Reading a Nanobody Interface on a YdhG-like Domain-Containing Protein

The target is a YdhG-like domain-containing protein, which may be shown here as a single domain.

Target sequence: MSNDWRATRVDEVRSLIVRAEPDITEEVKWRKPSNPDGVPTFSLDGLVLTLETYKDKIKVTFAKGASLPDPAKVFNASLDAGTRRAIDLKESDVLDPEAFVALVQAAVAVNRE

Starting nanobody, numbered sequentially along the chain as shown: QVQLVESGGGLVQAGDSLRLSCAASGRTSSILGAGWFRQALGKEREFVAVIFFFLDLTYYTDSVKGRFTISRDNAKNTVYLQMNSLKPEDTAVYYCARTLILNLSRRRNLSLYDYWGQGTQVTVSS

Predicted complex (target, then binder):
Amino acid sequence: MSNDWRATRVDEVRSLIVRAEPDITEEVKWRKPSNPDGVPTFSLDGLVLTLETYKDKIKVTFAKGASLPDPAKVFNASLDAGTRRAIDLKESDVLDPEAFVALVQAAVAVNRE
Amino acid sequence: QVQLVESGGGLVQAGDSLRLSCAASGRTSSILGAGWFRQALGKEREFVAVIFFFLDLTYYTDSVKGRFTISRDNAKNTVYLQMNSLKPEDTAVYYCARTLILNLSRRRNLSLYDYWGQGTQVTVSS
């Protein structure tokens, strides 16, 4: 197991995603020479979110984030994008677990409309 | 592009233990979980256990809970099934499997699993 805070944080986010929606499908996509590990993607009736690891942050991107109610202001990146919204998590950032679960559930609901 | 080799099967008496091993080779970096299934003579292949590699989450079919333990050694790309307190009804061909997909609700579905071993026979005499 890596002592890397990013690996630990990614597993915590996965735990919240599967808690929000046990029927969600994770698979790794978009492997390329510049990113041989690819990108974890999460889908249920369409793309819900992706989970990317960068040097100094974890980025969670909701494909249809602009359509989701976000009263807790969990989104903090891609705020000007037309469709997507993202959450950048640096090492010291705290993710509100209940607000995040609500976003995942809302994103799945949007795919089902 | 992934090859799976099971080992550890055999003939044992009721109450004995066995440990099955399943080594993976090839392009294993996209594998998100591993399962064990079994098929008794004249029956359909059925789910026994799964381990999803994030946090090593494990799930078992009810008839083996408390007796069987699935585990893995990531450095060796190997998954194990420790089978204790074996019963004659555990007699089956045991298959290991790997999935490129994580889906908790579909963990029992054969179609979730992309790669399969050839199977190893476990026979438990009364």

Every structure and outcome below is computed: each reflects how a structure prediction model sees the interface, and none was measured in a laboratory.

1. The first mutant combined F54L in CDR2 with L104R in CDR3, and it is predicted to destabilize the complex strongly, so the starting design remained the running best. There, the binder's Phe54 packed against target residues Arg14, Ser15 and Val18, while Leu104 packed on Val18 and Pro22 and shared a backbone hydrogen bond with Pro22. The mutant could not be placed reliably on the target, so its contacts cannot be read. Arg104 would bring a charge to a greasy spot, a likely problem, but the pair leaves the blame undivided.

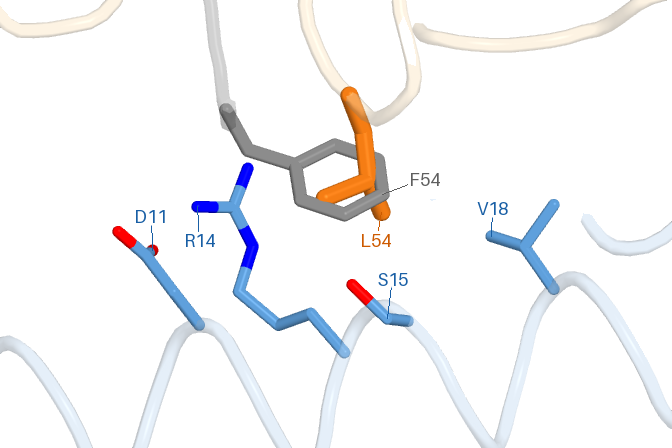
F54L in close-up, with the old side chain gray, the new one orange, and the target's Asp11, Arg14, Ser15 and Val18 blue. Throughout, dashed lines are the polar contacts of just the one model drawn; the text goes by what most predictions agree on, which may be fewer bonds.

2. L32A, a single substitution in CDR1, is predicted to diminish binding greatly, and it was not kept. Leu32 had packed on the target's Glu26; Ala32 made no lasting contact. Elsewhere, the binder's Ser30 lost its hydrogen bond to target Arg31, and Asn103 lost one to Asp23. The short alanine side chain probably leaves too little surface to cover this spot.

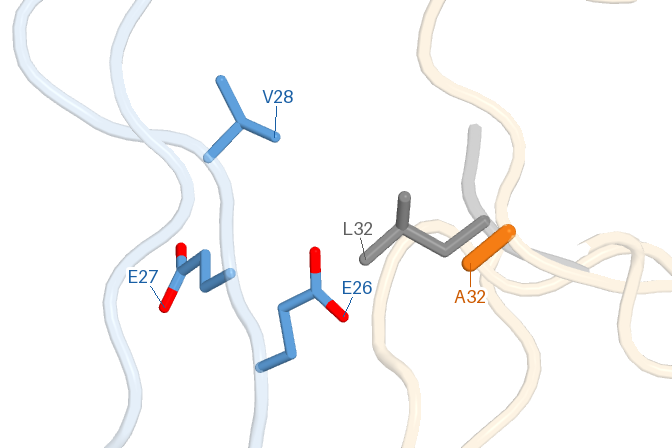
L32A, drawn with the target's Glu26, Glu27 and Val28.

3. Next came L55E in CDR2 plus S105D in CDR3. Predicted binding was far weaker, and the running best stood. Leu55 had packed on the target's Asp11. Ser105 had paired with Pro22 through its backbone, hydrogen-bonded to Pro22's backbone through its side chain, and packed on Asp23. No dependable pose emerged for the mutant. Both substitutions add negative charge near target aspartates, so repulsion is a reasonable suspicion, though the two effects cannot be separated.

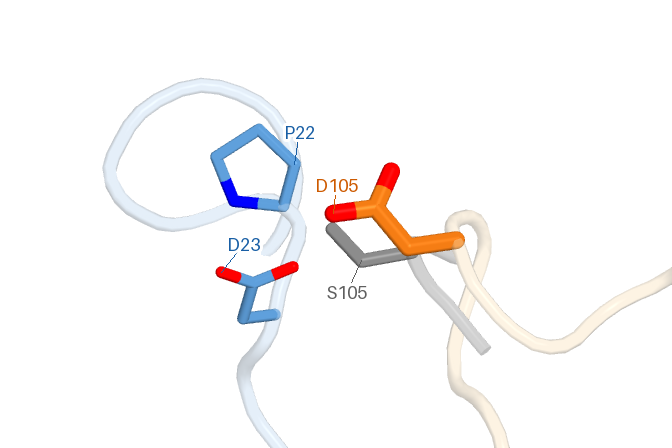
S105D, drawn with the target's Pro22 and Asp23.

4. The L100P + L102D mutant, with both substitutions in CDR3, is predicted to destabilize the complex severely; neither was carried forward. Leu100 had only grazed the target's Glu26 and Glu27, whereas Leu102 held a backbone-to-backbone hydrogen bond with Glu26. Again the model gave no trustworthy placement. Asp102 would set a negative charge beside Glu26, which may have contributed, but proline at 100 could also have mattered.

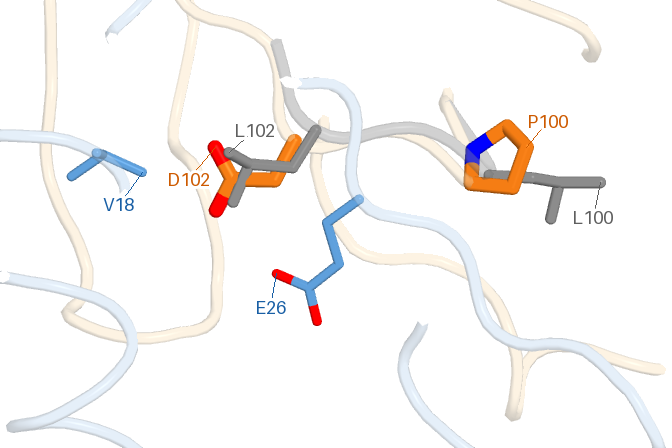
L102D and L100P, with the mutant laid onto the earlier design's pose, beside the target's Val18 and Glu26.

5. L102N tested position 102 alone, and its predicted binding was weaker, though not drastically so. The running best was unchanged. Asn102 kept the backbone pairing with the target's Glu26 and even added a side-chain hydrogen bond to it. Ser105 also gained a hydrogen bond to Asp23. Against that, Phe54 no longer packed on Val18, and Asn103 lost both its packing on Asp23 and a hydrogen bond to it. The lost packing may have outweighed the new polar contacts.

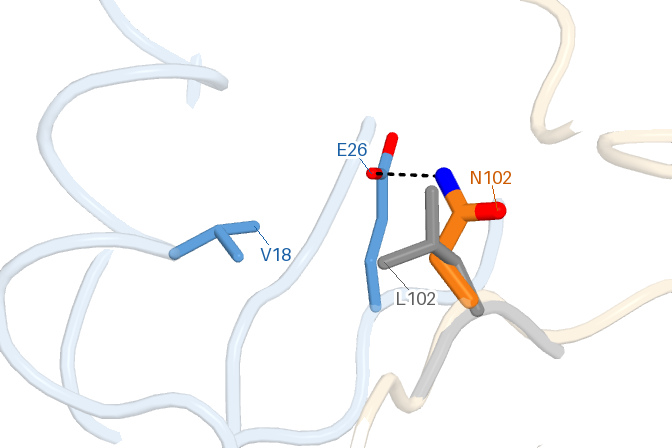
L102N, drawn with the target's Val18 and Glu26.

6. With L104I, predicted binding stayed about level, and the running best kept its leucine. Ile104 still packed on the target's Val18 but gave up both the packing and the backbone hydrogen bond with Pro22. Nearby, Ser105 gained a hydrogen bond to Asp23 as Asn103 lost one. Isoleucine is as greasy as leucine and similar in size, which may be why the swap was tolerated.

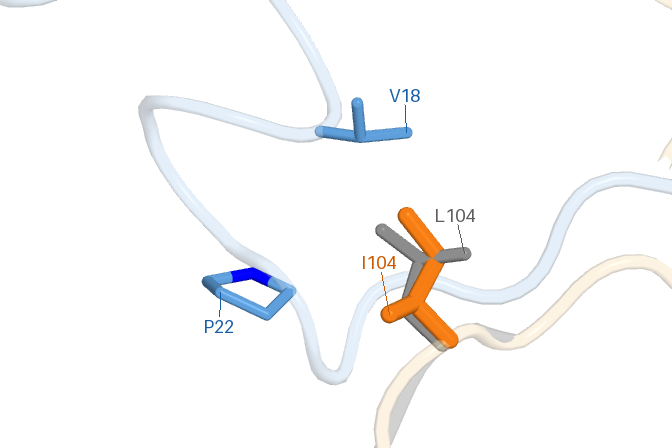
L104I, drawn with the target's Val18 and Pro22.

7. F52W in CDR2 and L110A in CDR3 were made together, and this mutant is predicted to stabilize the complex. Both substitutions were carried forward into a new running best. Neither position had a lasting contact with the target, before or after. The one recorded gain was a hydrogen bond from the binder's Arg106 to target Thr25. The contacts do not explain how residues 52 and 110 helped, or which mattered more.

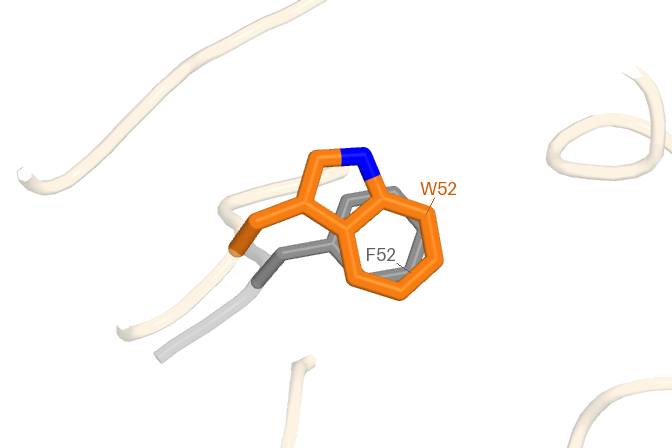
F52W, with no target residue close enough to be drawn.

8. N103W, in CDR3, is predicted to weaken binding dramatically, so Asn103 stayed. In the running best, this asparagine hydrogen-bonded to the backbone of the target's Asp23 and to the side chains of Asp23 and Thr25, and it also packed on Asp23. The mutant had no reliable pose. Tryptophan is much bulkier and lacks asparagine's amide group, so it probably can neither fit nor replace that bonding.

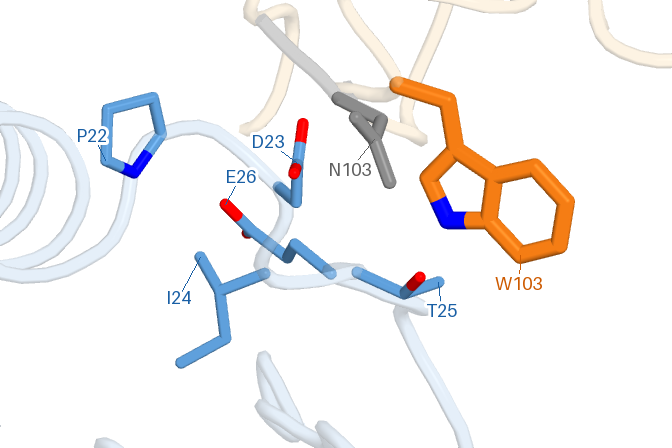
N103W, drawn with the target's Pro22, Asp23, Ile24, Thr25 and Glu26.

9. I101V + S105G, both in CDR3, is predicted to diminish binding, and the running best did not change. Val101 made the same faint contacts with target residues Thr25, Glu26 and Glu27 as Ile101 had. Gly105 kept the backbone pairing with Pro22 but lost serine's hydrogen bonds to the backbones of Pro22 and Asp23, along with its packing on Asp23. Asn103 also lost a hydrogen bond to Asp23. Glycine has no side chain to make such contacts, a plausible cause, though the substitutions were not tested apart.

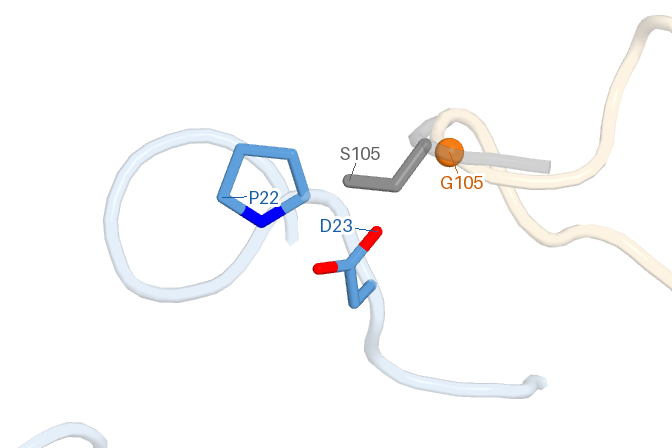
S105G, drawn with the target's Pro22 and Asp23.

10. L55G left predicted binding essentially unchanged and was not adopted. Leucine's packing on the target's Asp11 shrank to a marginal touch, but Phe54 next door began to pack on Asp11. Ser105 gained a hydrogen bond to Asp23 while Asn103 lost one. The neighbor's new contact may have made up for the missing side chain.

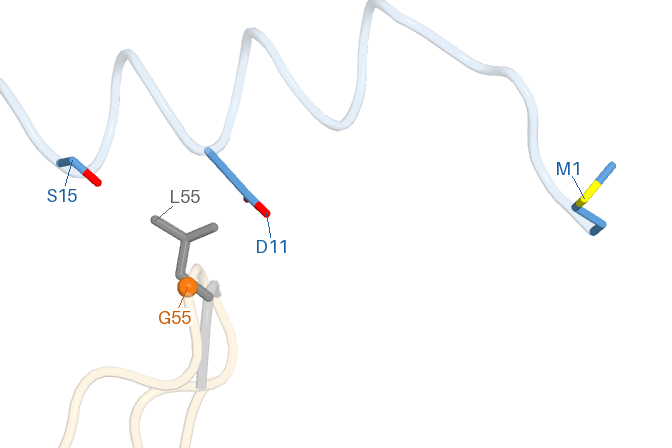
L55G, drawn with the target's Met1, Asp11 and Ser15.

11. L100F was paired with N103R, and the resulting mutant is predicted to destabilize the complex badly. Leu100 and Asn103 were both retained. Leu100 had only light contact with the target's Glu26 and Glu27, while Asn103 held its hydrogen bonds to Asp23 and Thr25. The new side chains had no dependable placement. Arginine's positive charge might be expected to suit Asp23, so its greater size is the likelier difficulty, although Phe100 may share responsibility.

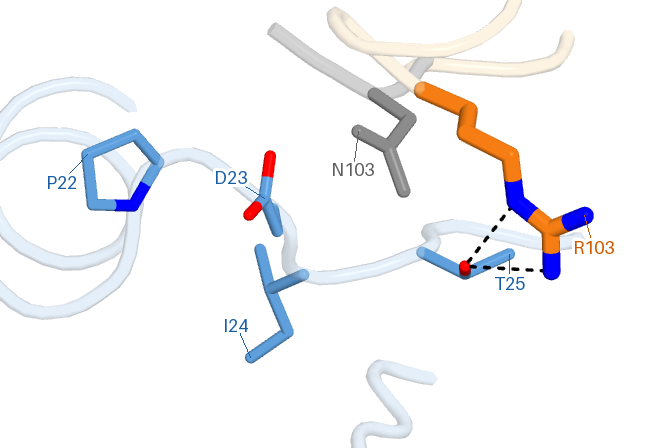
N103R, drawn with the target's Pro22, Asp23, Ile24 and Thr25.

12. D114N, near the end of CDR3, is predicted to boost binding, and it joined F52W and L110A in the running best. Residue 114 had no lasting contact with the target in either form. Elsewhere, Phe54 gained packing on the target's Asp11, while Arg106 lost its hydrogen bond to Thr25. The substitution removes a negative charge, which could ease repulsion from a target surface rich in acidic residues, but no direct contact confirms this.

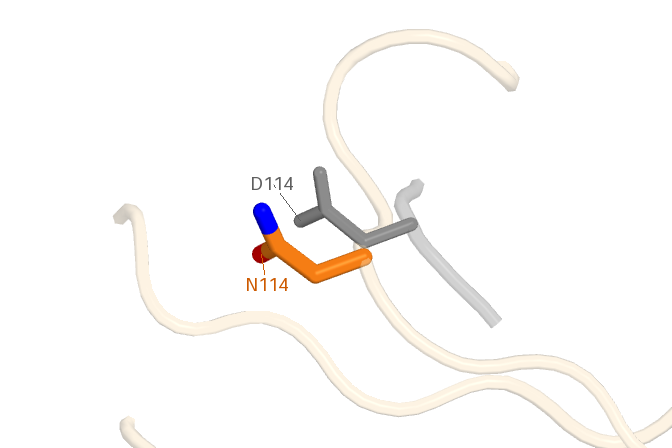
D114N, with no target residue close enough to be drawn.

13. In the L100I + N103Q mutant, predicted binding was much weaker, and the running best stood. Ile100 kept faint contact with the target's Glu26 and Glu27 but not Val28. Gln103 still hydrogen-bonded to Asp23's backbone and to Thr25, yet lost the bond to Asp23's side chain and the packing there. Leu104 also lost its packing and backbone pairing with Pro22. Glutamine has the same amide as asparagine on a longer chain, so length may be what disturbed this region.

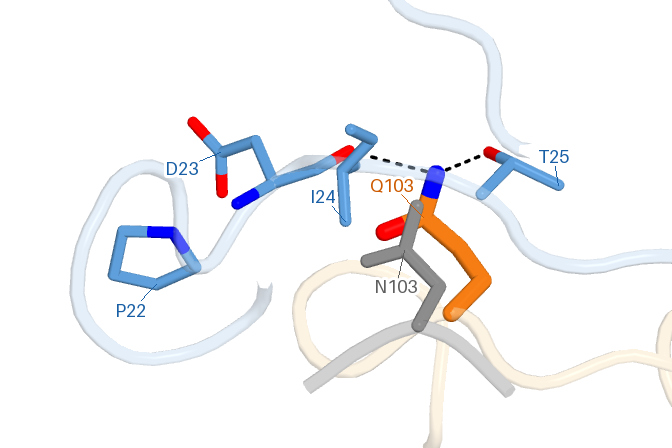
N103Q, drawn with the target's Pro22, Asp23, Ile24 and Thr25.

14. S30N in CDR1 and L55G in CDR2 together made no real difference to predicted binding, and neither was kept. Ser30's hydrogen bond to the target's Arg31 gave way to slight contact with Arg31 and Asp37. Leu55's light touch on Asp11 and Ser15 disappeared with glycine. Both positions appear to contribute little through these contacts.

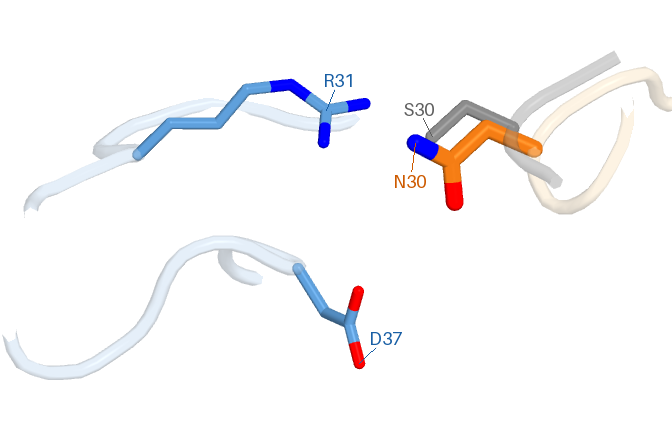
S30N, drawn with the target's Arg31 and Asp37.

15. L55E + L104S is predicted to destabilize the complex strongly, leaving the running best in place. Glu55 gained a hydrogen bond to the target's Ser15. Ser104 retained the backbone pairing with Pro22 but lost leucine's packing on Val18 and Pro22. That loss of greasy surface is a likely reason, although Glu55 was changed at the same time.

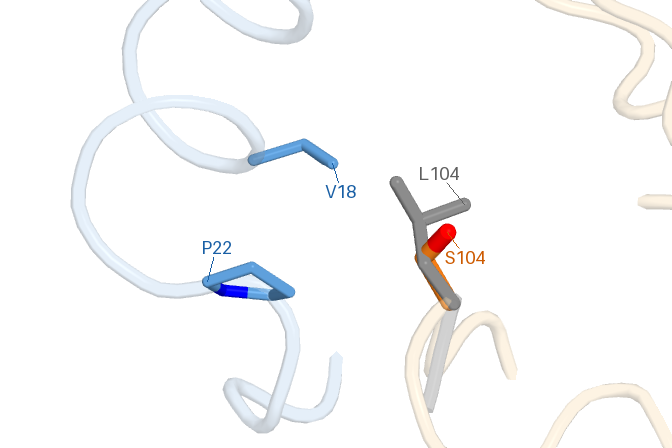
L104S, drawn with the target's Val18 and Pro22.

16. L55S, made alone, is predicted to stabilize the complex, and it was added to the running best. Ser55 itself only brushed the target's Ser15, no longer reaching Asp11. The visible gain came from Leu102, which now packed on Val18 and Glu26. Serine is smaller and more polar than leucine, which may suit this edge, but the contacts do not show how it affected Leu102.

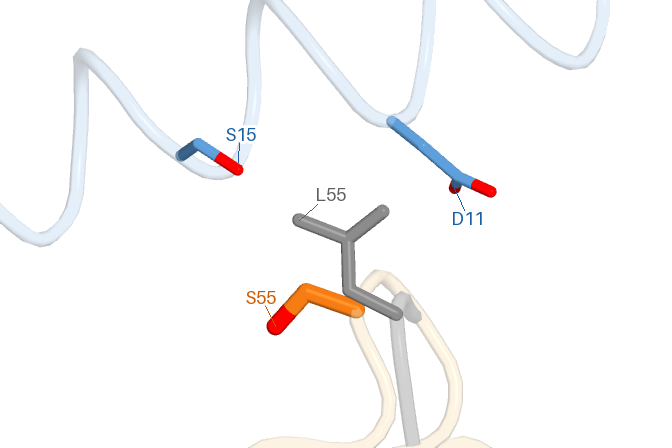
L55S, drawn with the target's Asp11 and Ser15.

17. R106T, in CDR3, is predicted to weaken binding, and Arg106 was retained. Arginine had formed a salt bridge with the target's Asp23; Thr106 made no lasting contact. Leu102 also lost its packing on Val18 and Glu26, and Leu104 its backbone pairing with Pro22. Threonine carries no charge, so it cannot replace the salt bridge.

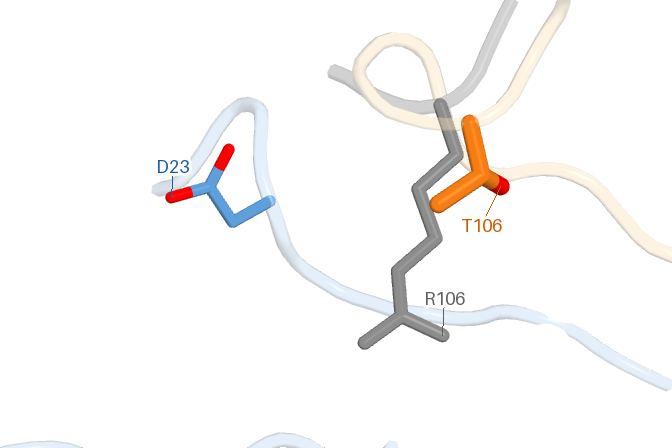
R106T, drawn with the target's Asp23.

18. L32F was combined with L104P, and predicted binding fell sharply, so neither was adopted. Phe32 packed on the target's Glu26 and also on Val28. Pro104, however, had only slight contact with Val18, Pro22 and Ile24, and the backbone pairing with Pro22 was gone at both 104 and 105. Proline lacks the backbone N–H that other residues offer, a probable factor, but the pairing leaves Phe32 unjudged.

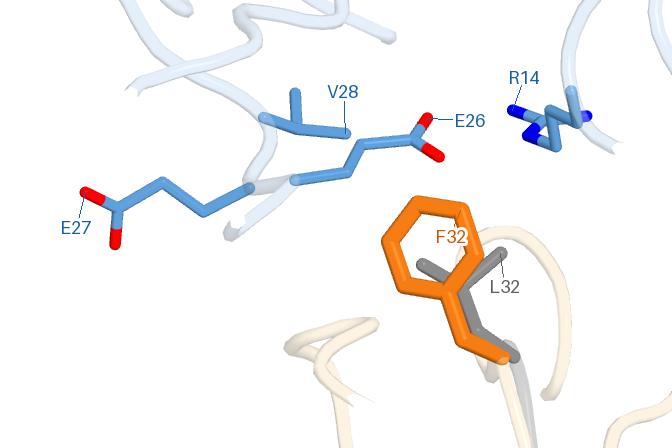
L32F, drawn with the target's Arg14, Glu26, Glu27 and Val28.

The overall best is therefore the L55S mutant, which carries F52W, L110A, D114N and L55S. Its predicted binding is far stronger than the starting design's.

Final sequence: QVQLVESGGGLVQAGDSLRLSCAASGRTSSILGAGWFRQALGKEREFVAVIWFFSDLTYYTDSVKGRFTISRDNAKNTVYLQMNSLKPEDTAVYYCARTLILNLSRRRNASLYNYWGQGTQVTVSS

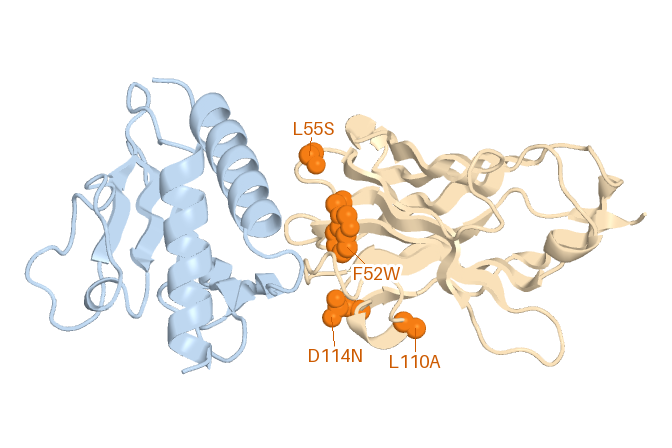
The whole final complex, with the target pale blue, the binder pale orange, and the side chains that differ from the start shown as orange spheres.

What this target wants from a binder, as far as the predictions go, is a greasy surface flanked by precise polar contacts. They favor leucine at binder position 32, against the target's Glu26, with alanine too small; phenylalanine there was never tested alone. Leu102 is preferred over asparagine. Position 104 calls for a greasy side chain against Val18 and Pro22: isoleucine was tolerated, while arginine, serine and proline appeared only in poor pairs. Phe54 covers Asp11, Arg14, Ser15 and Val18, but its one replacement was also paired.

Around the target's Asp23, the predictions favor Asn103, Ser105 and a positively charged Arg106. Tryptophan at 103 fared badly alone, as did arginine and glutamine in pairs. Position 55 is more forgiving: serine helped and glycine was neutral. Acidic side chains facing Asp11, Asp23 or Glu26 are best avoided, though each was tried only in combination. Finally, the gains from F52W + L110A and from D114N suggest that positions without direct contact deserve attention too, even when the reason stays unclear.